User: The target is a putative pterin-4-alpha-carbinolamine dehydratase from Comamonadaceae: MSTPEVRALKPTEVIMALAQVPGWGLSGDGEQVAIEKSFDFEQHSHALLFVNSVGWLSEKLNHHPELVLTYKRCVVRWNTHDVRGLSRLDFEAATQTDALLPA

The starting binder is a nanobody: ELQLVESGGGLVQAGGSLTVSCAASGRIDIIDVMGWSRQAPGKERELVAGIFRGGTTLYADTVKGRFTISRDNAKNTLYLQMNSLKPEDTAMYYCAAWLIRVGGPNLTYWGQGTQVTVSG

Where do they meet?

Expert: The site spans a target helix, P11 to Q20, and a nearby strand around L26. The nanobody covers this largely hydrophobic patch with all three CDR loops and framework residue L47. Numbering is sequential along each chain, not by an antibody scheme. Every structure and outcome here reflects a prediction model's view of the interface rather than a measurement.

User: What does V33L do in the binder's CDR1?

Expert: It makes binding far less likely, by the model. Valine rests against target I15, while the leucine variant cannot be placed reliably. A longer side chain may not fit beside the helix. The start remains the working design.

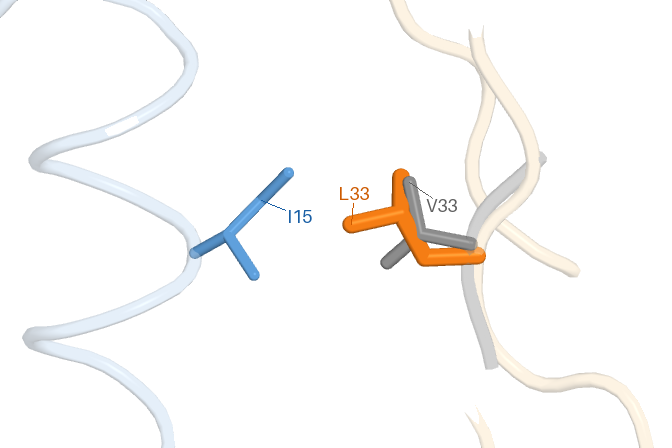
V33L laid onto the earlier pose near target I15, with the old side chain gray, the new one orange and target residues blue. Each close-up shows one of several predicted models, with close polar atoms joined by dashes; the text goes by what most predictions agree on, which may be fewer bonds.

User: And T56F+N106Y, in CDR2 and CDR3?

Expert: This variant is also far less likely to bind, by the model, and is dropped. T56 touches target L26 and hydrogen-bonds to the G28 backbone, while N106 bonds to the target's I15 backbone. With bulky rings replacing both, no dependable arrangement emerges. Either replacement could be responsible.

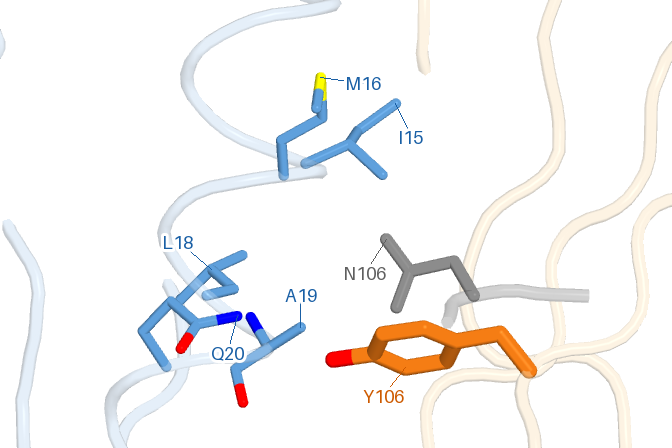
N106Y laid onto the earlier pose, with target I15, M16, L18, A19 and Q20.

User: What about F52Y in CDR2?

Expert: The model finds it more likely to bind, so it enters the working design. Phenylalanine meets target I15, L18 and L26; tyrosine keeps L18 and L26 but trades I15 for G25. Its hydroxyl may suit the more polar edge of the strand while the ring preserves the packing.

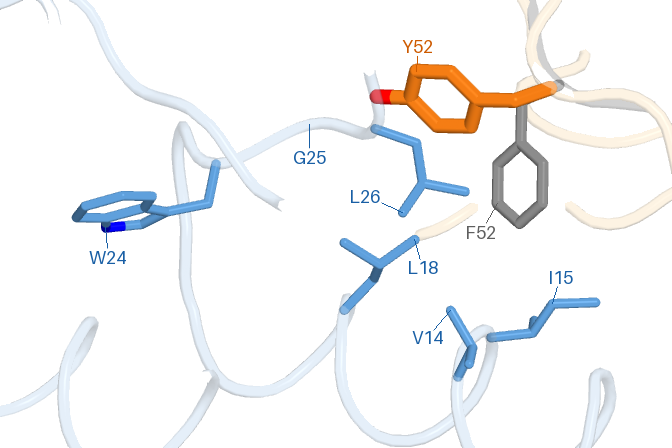
F52Y with target I15, L18, G25 and L26.

User: How does I100S fare in CDR3?

Expert: Predicted binding becomes far less likely, so isoleucine stays. It lies against target L18 and A19, and with serine the model loses confidence in the complex. A small polar side chain probably leaves that hydrophobic surface uncovered.

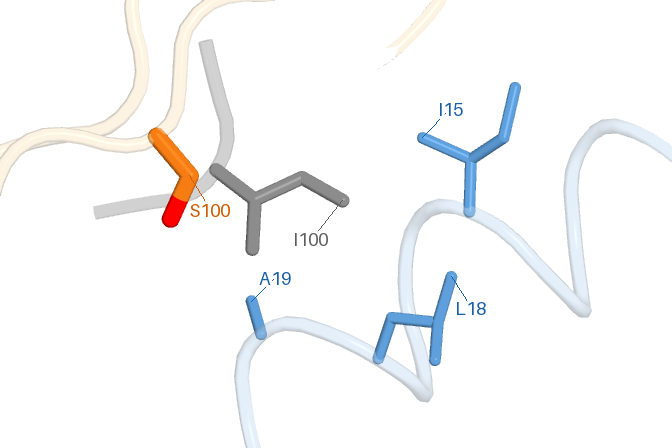
I100S laid onto the earlier pose, with target I15, L18 and A19.

User: And I100L?

Expert: That variant is more likely to bind, by the model, and becomes the working design. Leucine touches the same target residues, L18 and A19, so the contacts alone don't explain the gain. Its different branching may fit the helix more comfortably.

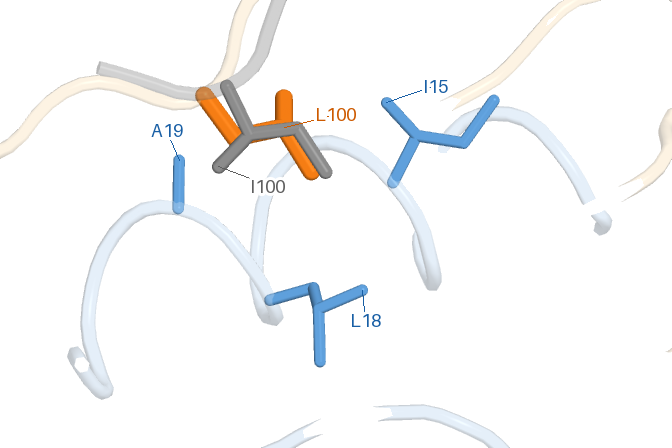
I100L with target I15, L18 and A19.

User: What happens with N106P?

Expert: The modelled likelihood of binding rises, and proline is carried forward. By this stage N106 only grazes target A19, whereas proline sits against both M16 and A19. Its ring offers nonpolar surface and restricts the backbone, which may steady CDR3.

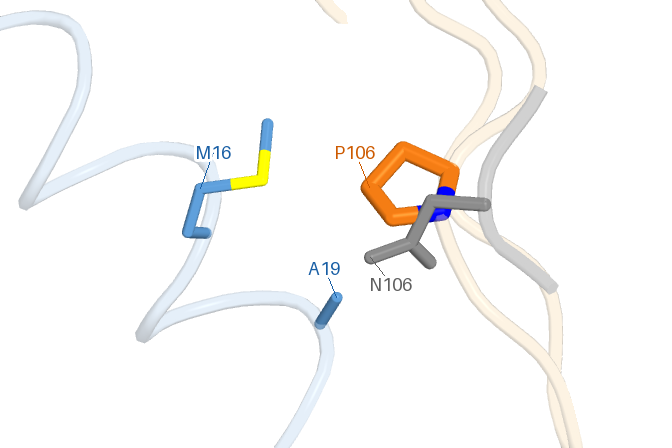
N106P with target M16 and A19.

User: What if Y52F restores the phenylalanine?

Expert: Binding is less likely, by the model, so Y52 stays. The ring regains target I15 and gives up G25, and binder L58 picks up target V33. This agrees with the earlier preference for tyrosine and shows that an added contact need not mean a better design.

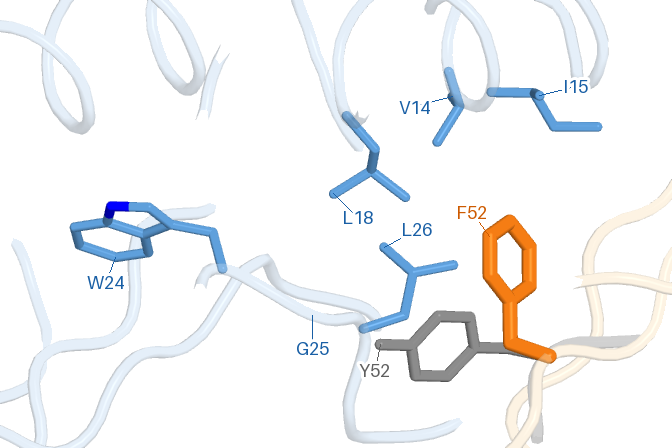
Y52F with target I15, L18, G25 and L26.

User: What does M34L do in CDR1?

Expert: It leaves predicted binding about as likely as before. Neither side chain makes lasting contact with the target, and this position usually points into the nanobody's core. The working design keeps methionine.

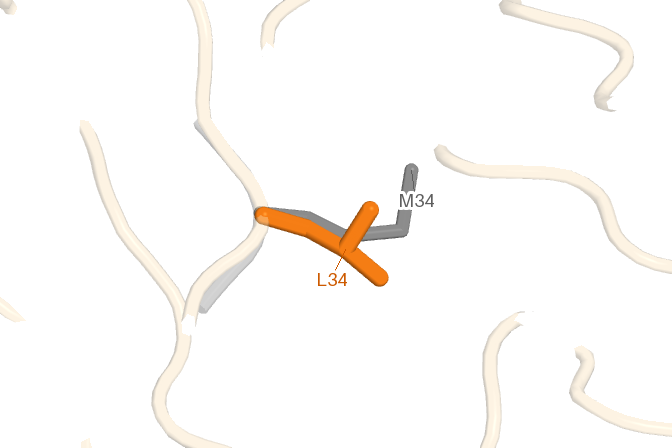
M34L, with no target residue close enough to be drawn.

User: How about W98V in CDR3?

Expert: The model rates it far less likely to bind, and it is set aside. Tryptophan leans on target I15, while the valine variant has no trustworthy placement. Valine is probably too short to fill the same space.

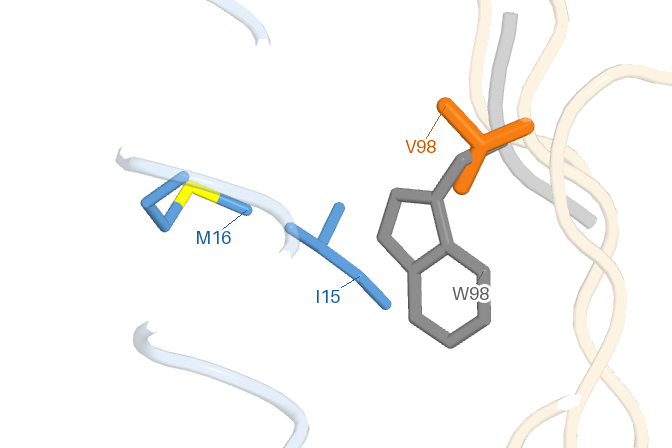
W98V laid onto the earlier pose, with target I15 and M16.

User: And W98F?

Expert: Again, binding is far less likely by the model, which cannot settle on a complex. An aromatic ring alone seems insufficient against target I15, so the size or shape of tryptophan's double ring probably matters. W98 stays.

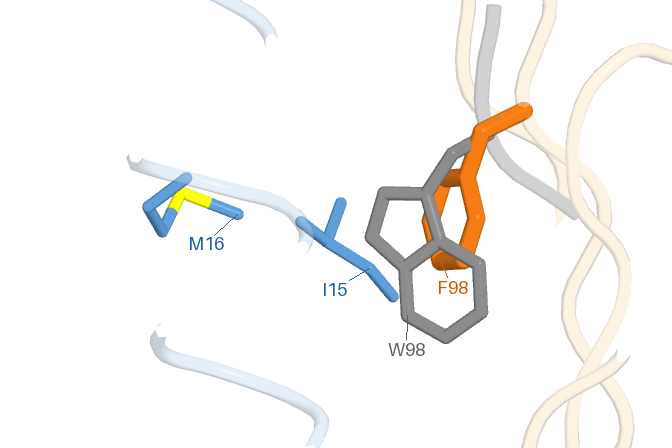
W98F laid onto the earlier pose, with target I15 and M16.

User: What comes of T56H?

Expert: It is predicted to be far less likely to bind, so threonine is retained. In the working design, T56 lies along target L26 and S27 and hydrogen-bonds to the G28 backbone. With histidine the docking is uncertain. Its larger ring may be unable to tuck against the strand and make that bond.

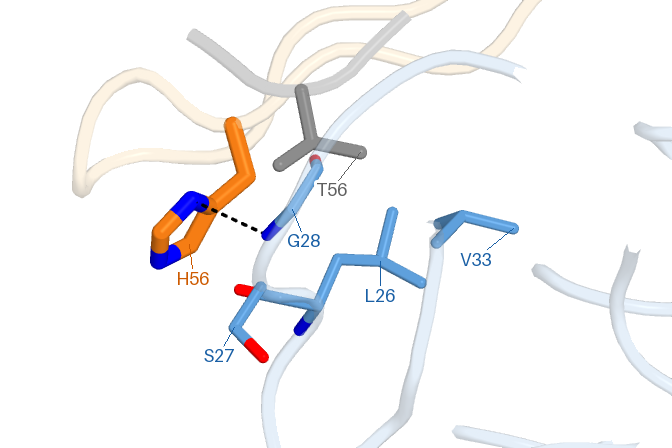
T56H with target L26, S27, G28 and V33.

User: What about Y52L?

Expert: The chance of binding falls steeply in the model, and tyrosine stays. Y52 spans target L18, G25 and L26, but leucine yields no reliable interface. Hydrophobicity alone seems inadequate here; bridging helix and strand may take a flat ring.

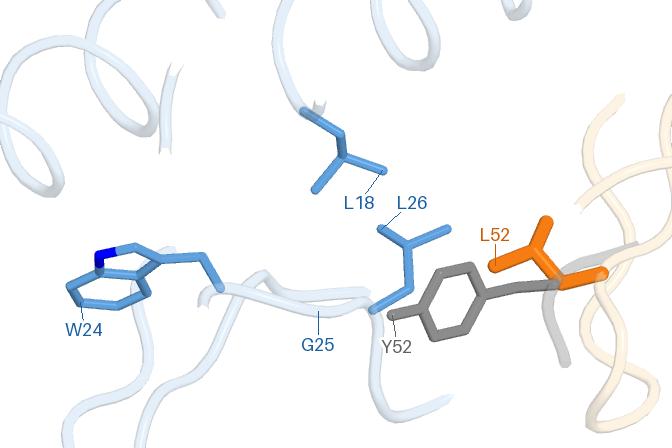
Y52L with target L18, W24, G25 and L26.

User: And Y52K+W98M?

Expert: By the model, this pair is far less likely to bind and is not kept. It removes the ring facing target L18, G25 and L26 along with the one facing I15, and the binder's position becomes uncertain. Flexible chains may be poor substitutes for those rings, though their separate effects are unknown.

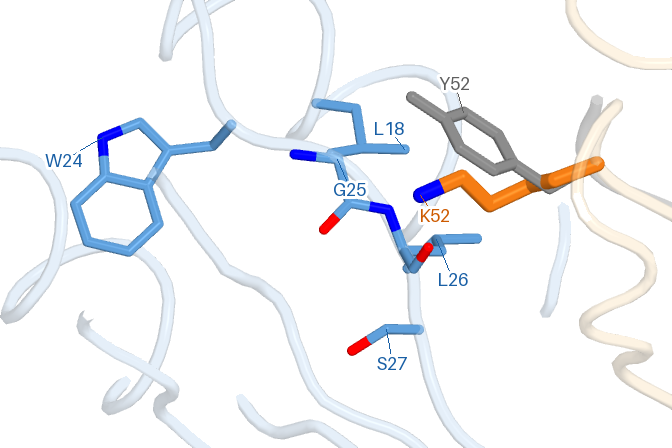
Y52K laid onto the earlier pose, with target L18, W24, G25, L26 and S27.

User: How does P106I compare?

Expert: It is less likely to bind, by the model, so proline remains. Both residues touch target M16 and A19, leaving the contacts with no explanation to offer. Proline's compact shape or its hold on the backbone may be what counts.

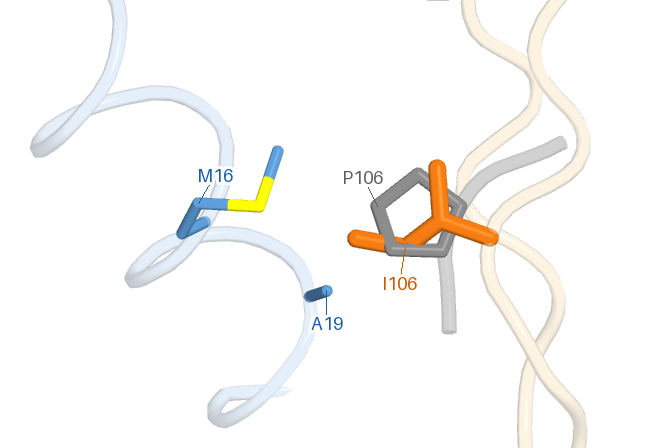
P106I with target M16 and A19.

User: What about Y52F+R101G, in CDR2 and CDR3?

Expert: The model sees it as about equally likely to bind, and the working design is unchanged. F52 again swaps target G25 for I15, binder L58 gains target V33, and binder T56 loses target S27. Neither residue at binder position 101 has a stable target contact. Since Y52F alone does worse on the same background, R101G appears to offset it, perhaps through loop shape.

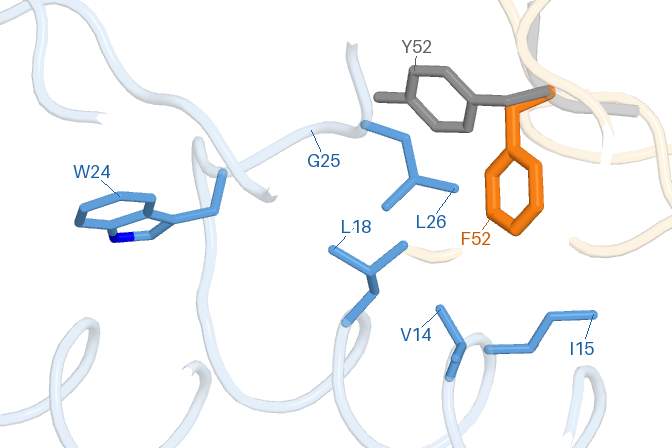
Y52F from the paired variant, with target I15, L18, G25 and L26.

User: And Y52M+P106K?

Expert: This variant is far less likely to bind in the model's view, and is dropped. The nanobody sits differently: M52 touches target P11 instead of L18, G25 and L26, while K106 hydrogen-bonds to the target's W24 backbone instead of covering M16 and A19. The shift suggests that the original fit is lost, but it can't be pinned on either replacement.

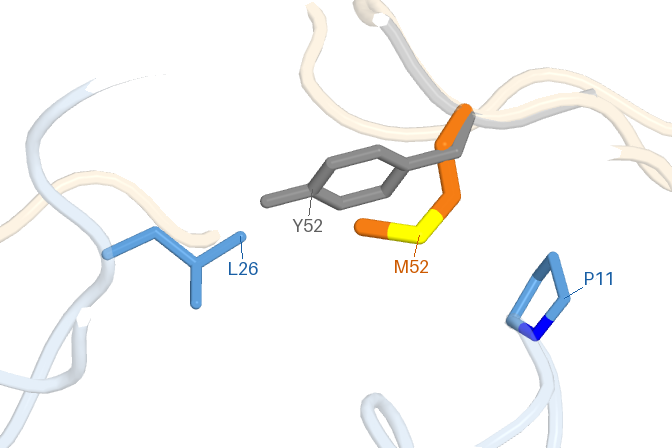
Y52M with the old binder laid onto the new pose, near target P11 and L26.

User: What does L100F+R101G do?

Expert: Together they make binding more likely, by the model, and both join the working design. F100 keeps leucine's contacts with target L18 and A19 and also reaches I15. Binder position 101 still has no persistent contact, but the backbone of binder G104 gains a hydrogen bond to target Q20. The ring may cover more of the helix while glycine lets the loop adjust. Neither replacement is tried alone, so the credit belongs to the pair.

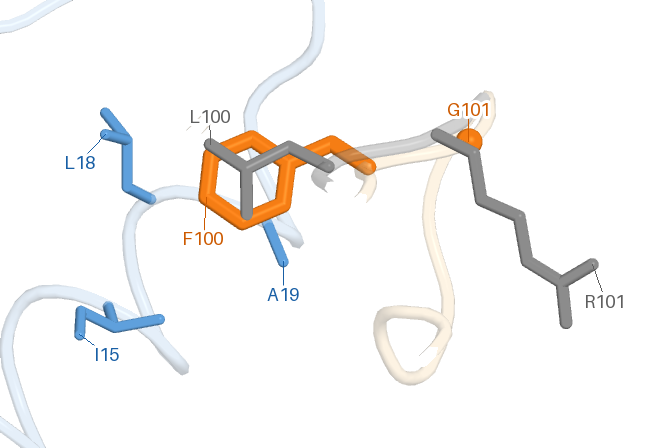
L100F+R101G with target I15, L18 and A19.

User: How about Y59V in CDR2?

Expert: The predicted likelihood of binding is essentially unchanged, so tyrosine stays. Either side chain only brushes target P11. Binder A60 gains a contact with P11 without evident benefit, which suggests that this edge of the interface is tolerant.

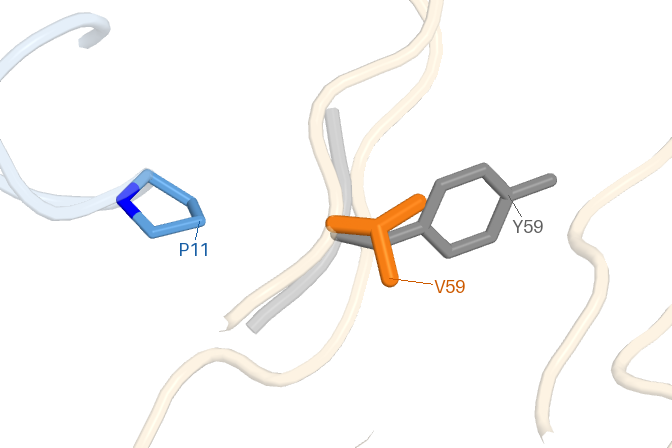
Y59V with target P11.

User: Which design comes out best overall?

Expert: The working design with F52Y+I100F+R101G+N106P, which by the model is far more likely to bind than the start and has a confidently predicted interface.

Its sequence is: ELQLVESGGGLVQAGGSLTVSCAASGRIDIIDVMGWSRQAPGKERELVAGIYRGGTTLYADTVKGRFTISRDNAKNTLYLQMNSLKPEDTAMYYCAAWLFGVGGPPLTYWGQGTQVTVSG

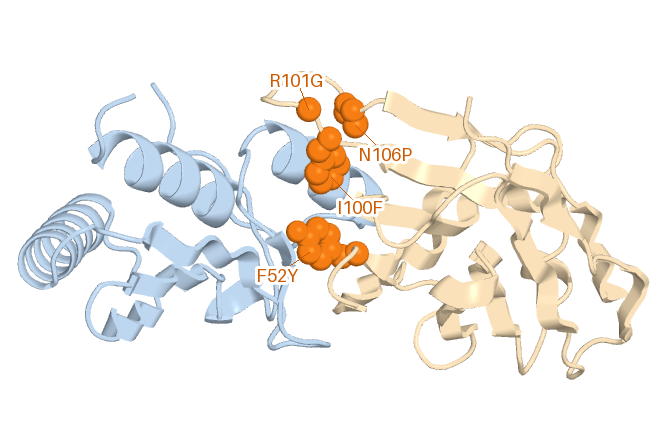
The whole final complex, with the target pale blue, the binder pale orange and side chains that differ from the start as orange spheres.

User: So what does this target want from a binder?

Expert: The predictions favor closely fitted hydrophobic cover for the helix. Target I15 is surrounded by binder V33, L47, W98 and F100. Binder L47 also meets target P11 and T12, and binder L58 lies across target P11, V14 and L26.

In CDR3, they favor tryptophan at 98 and a sizeable nonpolar side chain at 100, facing target L18 and A19. Leucine ranks above isoleucine there, and phenylalanine paired with G101 ranks higher still, accompanied by a hydrogen bond from the loop's backbone to target Q20. Proline is preferred at 106, against target M16 and A19. In CDR2, they favor an aromatic ring at 52, preferably tyrosine, between helix and strand, and a small hydrogen-bonding threonine at 56 beside target G28.

The predictions argue against lengthening binder V33 to leucine, shrinking W98, putting serine at 100, removing the ring at 52 or adding one at 56. The replacements tried at binder positions 34 and 59, which have little or no contact with the target, make little difference.